A protein surface made of both helix and strand poses a double chemical problem: its nonpolar side chains must be covered by shapes that fit, while any polar groups buried with them need partners to replace water. The target here, a transcriptional regulator of the AsnC family, presented such a surface to a helical minibinder of 78 residues. All structures and effects on binding were computed rather than measured.

Target sequence: MADEEIASDTEYESAVENDDGVDIDSIDEGVLFALQRDARKVTINEIAEYVDVSPSTVRNRIDNMEEEGVIEGYEPKINYEKAGFSLRLLFICTADPNDRTNVASDVLDIVGVVNVIEMITSENNLYIETIATGTGDLIRLTNELNEYGLNVHSSEIITKNYSQPWGHFKQDISQ

Starting binder sequence: HVTKKFLRPLAPLFRNVALYYAEEQGDPEMYQIVLERFAAQRQVIENAPDTEESLDAVGDQTVDLSEGILAELERRAQ

Co-folded model of the target and the binder:
């Protein structure tokens, strides 16, 4: 998609993905797949072999995706229990839809909040993931969420989280 | 001060943490005690008069119950 010289503006490959966003191509997808598997240990040369381009092309594609915000950053996947923090909680909350996006950003300032998922609906539209370090945190977190105007509907204890790269990005390489 | 909006999610949160610990310890007796005590406390919260005095008292009771159960679970794990 970075080489727009072959695309027309109405009927070509751009209609397959996202009309209003940054266009990515199959090389970009393969780069993303390799990074999603292990961004820390994979080398530029390994990615270049995987997507069959030069290492300099891979570096340029990564730089472009970072600049455009397709890649928002890099972070380790943490097993909090092995790190000594056994209470990983999910708060299911309702924010006023007119204020939801601002509240979602603001609650990240609450000590212990590590992730916020915003939903489109009018109820149960903020899922707030927290790490609690003791029972006093349970009271504090509930109180602080209420102070932000949230209605806390329920809470759950997260025991395991399973994830994988999105298979759509996988390149079919017969090498 | 203390409201039902605060108490309604707080009590089940403590319950779920206590159930989690009872299960991790393989303690089915405590698991049942937790279920019974928090079911009773839910009724206390829902039936409480909607006044500051009543809800503050129910809040104190809920925290005392919750902390007592978690302390007992910790003791039984030793």
């Amino acid at each position: 998609m970075a080489d727009e010289e072959i695309a027309s503006d109405t009927e070509y490959e751009s209609a397959v993905e996202n009309d209003d966003g940054v266009d990515i191509d199959s090389i970009d997808e393969g780069v993303l797949f390799a990074l999603q598997r292990d961004a820390r240990k994979v080398t530029i040369n390994e990615i270049a072999e995987y997507v069959d381009v030069s290492p300099s092309t891979v570096r340029n594609r990564i730089d472009n995706m970072e600049e455009e915000g397709v890649i928002e950053g890099y972070e380790p996947k943490i097993n909090y229990e092995k790190a000594g923090f056994s209470l990983r909680l999910l708060f299911i909350c309702t924010a006023d839809p007119n204020d939801r996006t601002n509240v979602a950003s603001d609650v990240l300032d609450i000590v212990g909040v590590v992730n916020v998922i915003e939903m489109i609906t009018s109820e149960n539209n903020l899922y707030i993931e927290t790490i609690a370090t003791g029972t006093g945190d349970l009271i504090r977190l509930t109180n602080e969420l209420n102070e932000y105007g949230l209605n806390v509907h329920s809470s759950e204890i997260i025991t395991k989280n399973y994830s994988q790269p999105w298979g759509h990005f996988k390149q079919d390489i017969s090498q | 001060h203390v409201t039902k909006k605060f108490l309604r999610p707080l009590a089940p949160l403590f319950r779920n943490v206590a159930l989690y610990y009872a299960e991790e310890q393989g303690d089915p007796e405590m698991y049942q005690i937790v279920l019974e005590r928090f079911a009773a406390q839910r009724q206390v919260i829902e039936n409480a008069p909607d006044t500051e005095e009543s809800l503050d008292a129910v809040g104190d009771q809920t925290v005392d119950l919750s902390e007592g159960i978690l302390a007992e679970l910790e003791r039984r794990a030793q």

The starting binder made most of its contacts through helix 1. Its F6, L10 and F14 lay along the target helix running through T135, L138, I139, T142 and N143, while its L13, V17, Y20 and Y21 reached the neighboring strands. Each mutant was compared with the parent, meaning the best design up to that point.

The first mutant, L13Y, was predicted to be severely damaging. In the parent, L13 nestled among the target's L89, F91 and L138, a wholly nonpolar group. With tyrosine there, the binder could not be placed reliably on the target. The larger ring and its hydroxyl probably suited neither the space nor its oily lining, and leucine was kept.

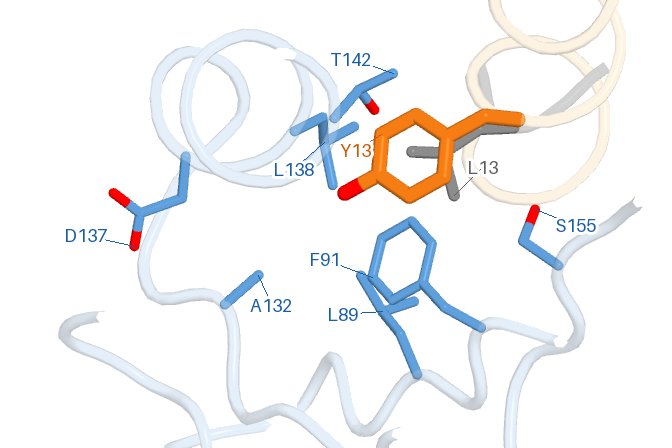
L13Y laid onto the parent's pose, with the old side chain in gray, the new one in orange and target residues, including L89, F91 and L138, in blue. Each close-up shows one of several predicted models, with close polar atoms joined by dashes; the text follows the consensus of the predictions, so the two can differ.

Combining L10F with V17P was expected to hurt greatly. On helix 1, L10 had rested against the target's I139 and T142, and V17 against L87 and L138, but the mutant had no convincing bound arrangement. Proline can disrupt a helix and phenylalanine needs more room than leucine, so either swap could have been responsible. Both were dropped.

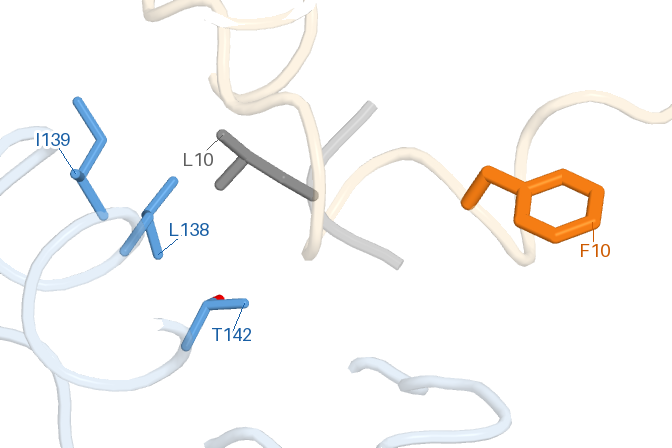
L10F laid onto the parent's pose, beside target residues L138, I139 and T142.

With Q41M in helix 2 and G59F in helix 3, predicted affinity rose. Position 41 had no consistent contact with the target before or after. The ring of F59, however, reached the target's I139, which glycine had not, while the binder's V63 lost touch with that residue. Elsewhere, binder Y20 gained contact with target L87, and binder E24 came near the similarly charged target E81. Covering I139 was a plausible source of the gain, although this mutant could not separate the swaps. Both passed into the new parent.

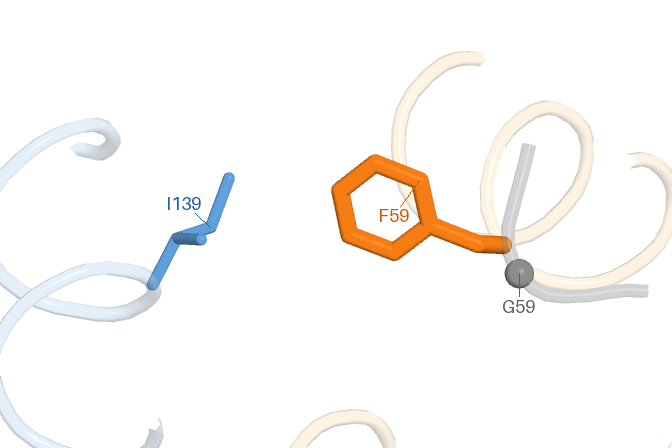
G59F with target residue I139.

Computed binding went down sharply for the pair K5F and L10F. These helix 1 positions had touched the target's N151 and its I139 and T142, respectively, and no dependable complex emerged with rings at both. L10F had now appeared in two unfavorable pairs, which cast suspicion on it without isolating its effect. The parent was retained.

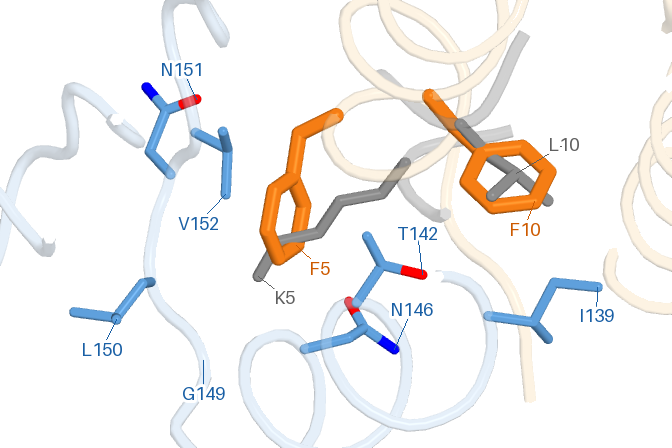
K5F and L10F with target residues including I139, T142, N146 and N151.

P9W, also in helix 1, was computed to be highly unfavorable. The compact proline had sat against the target's V152, whereas the tryptophan mutant could not be positioned with any certainty. Its broad, rigid side chain may have been too much to fit beside the strand, and the swap was discarded.

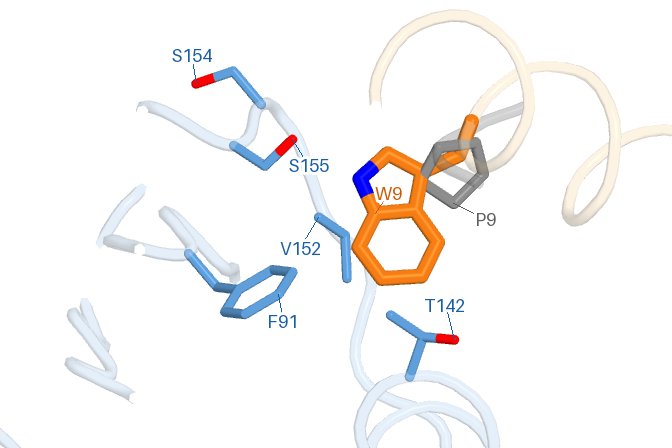
P9W with target residues including F91, T142, V152 and S155.

Predicted affinity fell steeply with F59A. Alanine no longer reached the target's I139, and binder L10 also lost its contact with target T142. Because M41 was still present, this result supported the inference that the large side chain at 59 had mattered in the earlier double swap. F59 stayed.

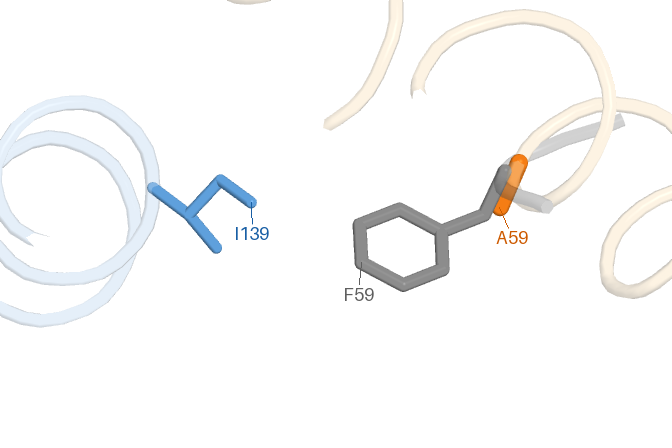
F59A with target residue I139.

At the same position, F59Y was predicted to be tolerated, with binding about level with the parent's. Tyrosine only grazed the target's I139, where phenylalanine had made fuller contact. Either aromatic ring apparently served, but the hydroxyl brought no evident benefit, so the parent kept phenylalanine.

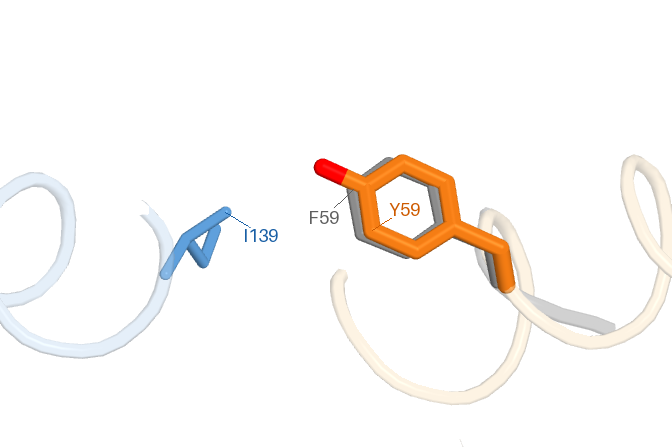
F59Y beside target residue I139.

Y20S was expected to do substantial harm. From the far end of helix 1, Y20 had spanned the target's L87, I157 and T159, while serine merely brushed I157. Binder L10 and V17 also lost their respective contacts with target T142 and L138. Serine preserved a hydroxyl but lacked the ring, suggesting that tyrosine's reach and broad face helped seat the helix. Y20 was retained.

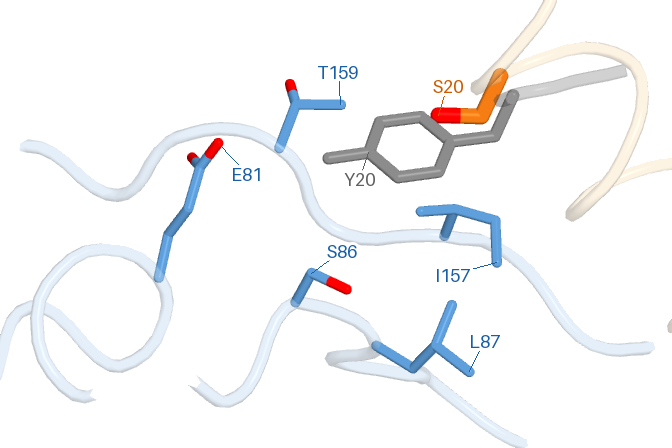
Y20S with target residues E81, S86, L87, I157 and T159.

V17M lowered computed binding. Methionine kept valine's contacts with the target's L87 and L138 and added G134, but binder L10 parted from target T142 and binder Y20 from target L87. The longer side chain may have gained its own contact by unsettling those of its neighbors. It was not carried forward.

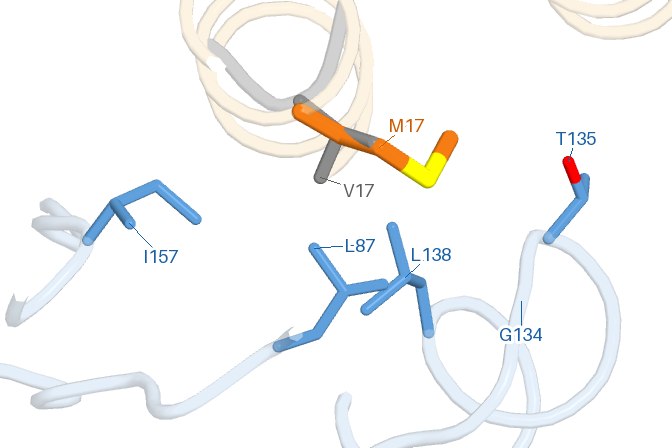
V17M among target residues L87, G134, T135, L138 and I157.

The swap L10I was predicted to be very damaging. Both isomers touched the target's I139 and T142, so the contacts did not explain the result. Isoleucine branches closer to the backbone and favors helices less than leucine does, which might have mattered here. Leucine remained.

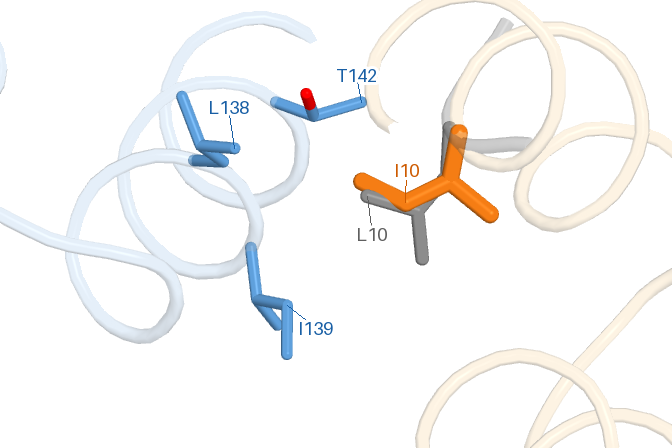
L10I with target residues L138, I139 and T142.

P9R was computed to be unfavorable. Arginine stayed against the target's V152 and formed hydrogen bonds to the backbone of V152 and H153. Binder L13 and E67 gained contacts with target S155 and T135, respectively, but binder L10 lost target T142. The new bonds perhaps failed to repay the cost of confining a long, positively charged side chain, and the parent stood.

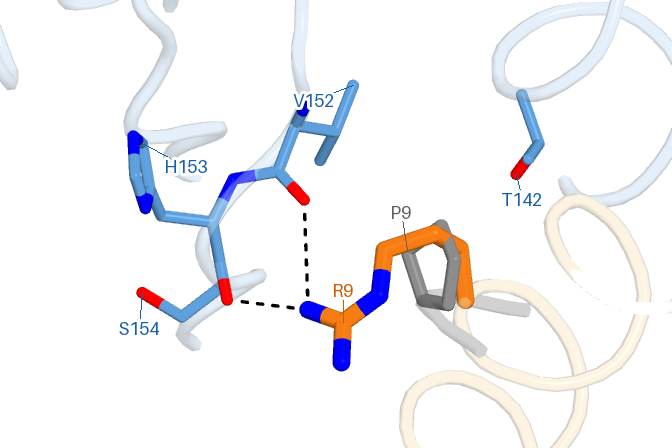
P9R with target residues T142, V152, H153 and S154.

S66F, in helix 3, was predicted to be advantageous. Serine had made no lasting contact, whereas phenylalanine lay against the target's T135 and L138, and the adjacent binder residue E67 also met T135. The ring probably extended the nonpolar interface over a patch already bordered by the binder's F14. This mutant became the parent.

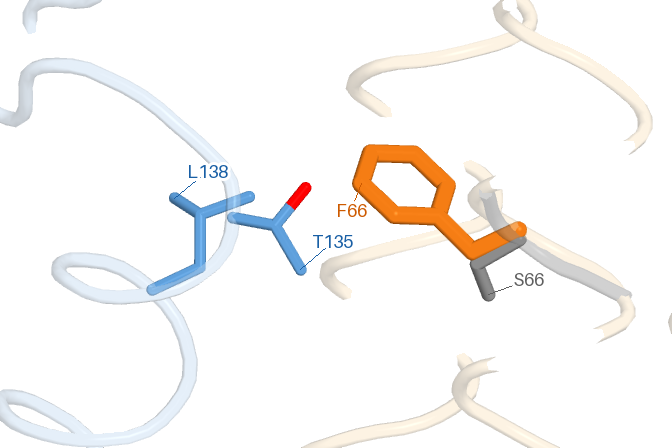
S66F with target residues T135 and L138.

When F6L and V17F were introduced together, predicted affinity dropped markedly. L6 retained the contacts with the target's T142 and N143, while F17 kept L87 but exchanged L138 for I157. Binder K5 gained a backbone hydrogen bond to target N146. Against that, binder L10 lost target T142, and target T135 lost both its contact with F14 and its hydrogen bond with E67. The binder seemed to have loosened from the target helix, although neither swap could be blamed alone. Neither was kept.

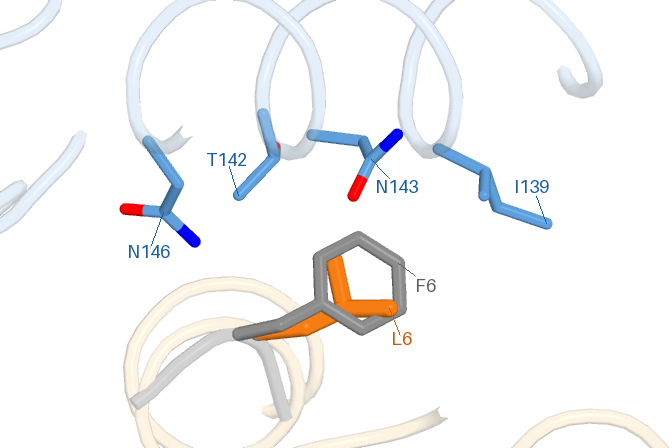
F6L with target residues I139, T142, N143 and N146.

V17L on its own was expected to hurt badly. Like phenylalanine, leucine touched the target's L87 and I157 and gave up L138, and a contact gained between binder Y20 and target T159 did not compensate. Since methionine had kept L138 and still fared worse than valine, excess size offered a more consistent explanation than the loss of that contact alone. V17 stayed.

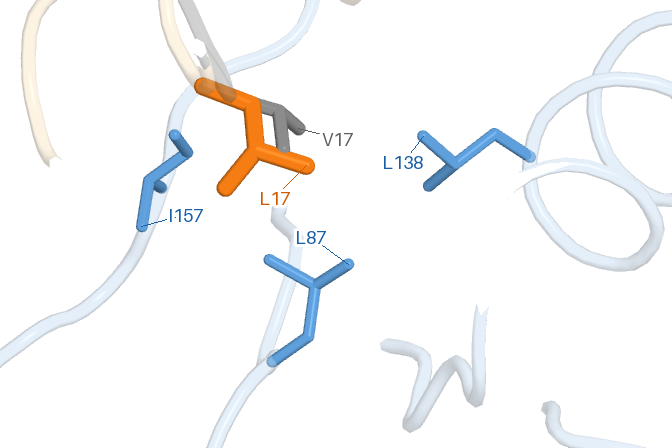
V17L with target residues L87, L138 and I157.

Computed binding went up with P9E. In this parent, proline touched the target's T142 and V152. Glutamate remained against V152 and formed hydrogen bonds to its backbone and to target N146. Nearby, binder K5 traded close packing against target N146 for packing and hydrogen bonding with N151. Smaller than tryptophan or arginine, and able to accept hydrogen bonds through its side chain, glutamate probably matched this polar edge better. The swap was adopted.

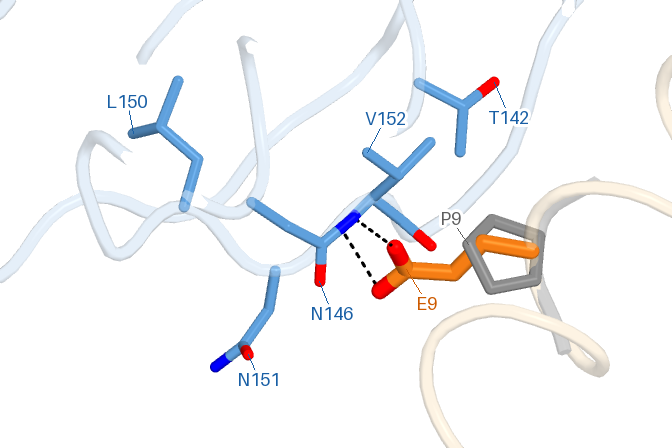
P9E with target residues T142, N146, L150, N151 and V152.

The best design overall thus carried P9E, Q41M, G59F and S66F. Its predicted binding was far better than that of the starting binder, and its interface was modelled with confidence.

Final binder sequence: HVTKKFLRELAPLFRNVALYYAEEQGDPEMYQIVLERFAAMRQVIENAPDTEESLDAVFDQTVDLFEGILAELERRAQ

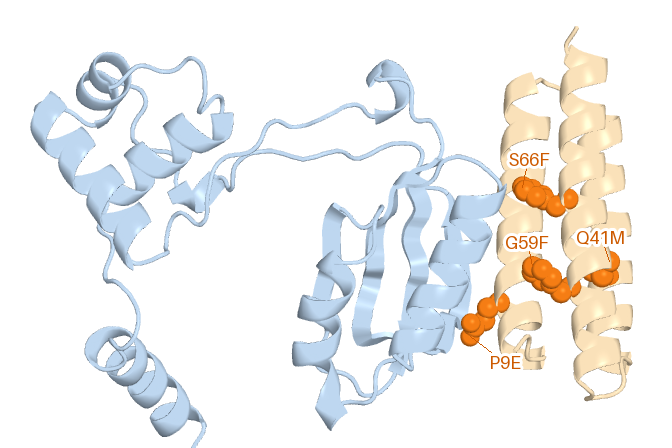
The whole final complex, with the target in pale blue, the binder in pale orange and the side chains changed from the start as orange spheres.

For this target, the predictions favored a closely fitted nonpolar face on binder helix 1: leucine at 10 against the target's I139 and T142, leucine at 13 among L89, F91 and L138, a small valine at 17 against L87 and L138, and tyrosine at 20 across L87, I157 and T159. The binder's F6, F14 and Y21 extended this face, and its N16 bonded to the backbone of target S155, though none was tested alone. On helix 3, the predictions favored aromatic rings at 59 and 66 to cover the target helix. At the polar edge, they favored glutamate at 9, which joined binder K5 in hydrogen bonding around the target's N146, N151 and V152. Binder M41 had no demonstrated role.

The changes to avoid, by the same predictions, were tryptophan or arginine at binder position 9, isoleucine at 10, tyrosine at 13, side chains larger than valine at 17, and small ones at 20 or 59. Added bulk was expected to help where it reached the target from a position that had made no steady contact, and to hurt where a side chain already fitted.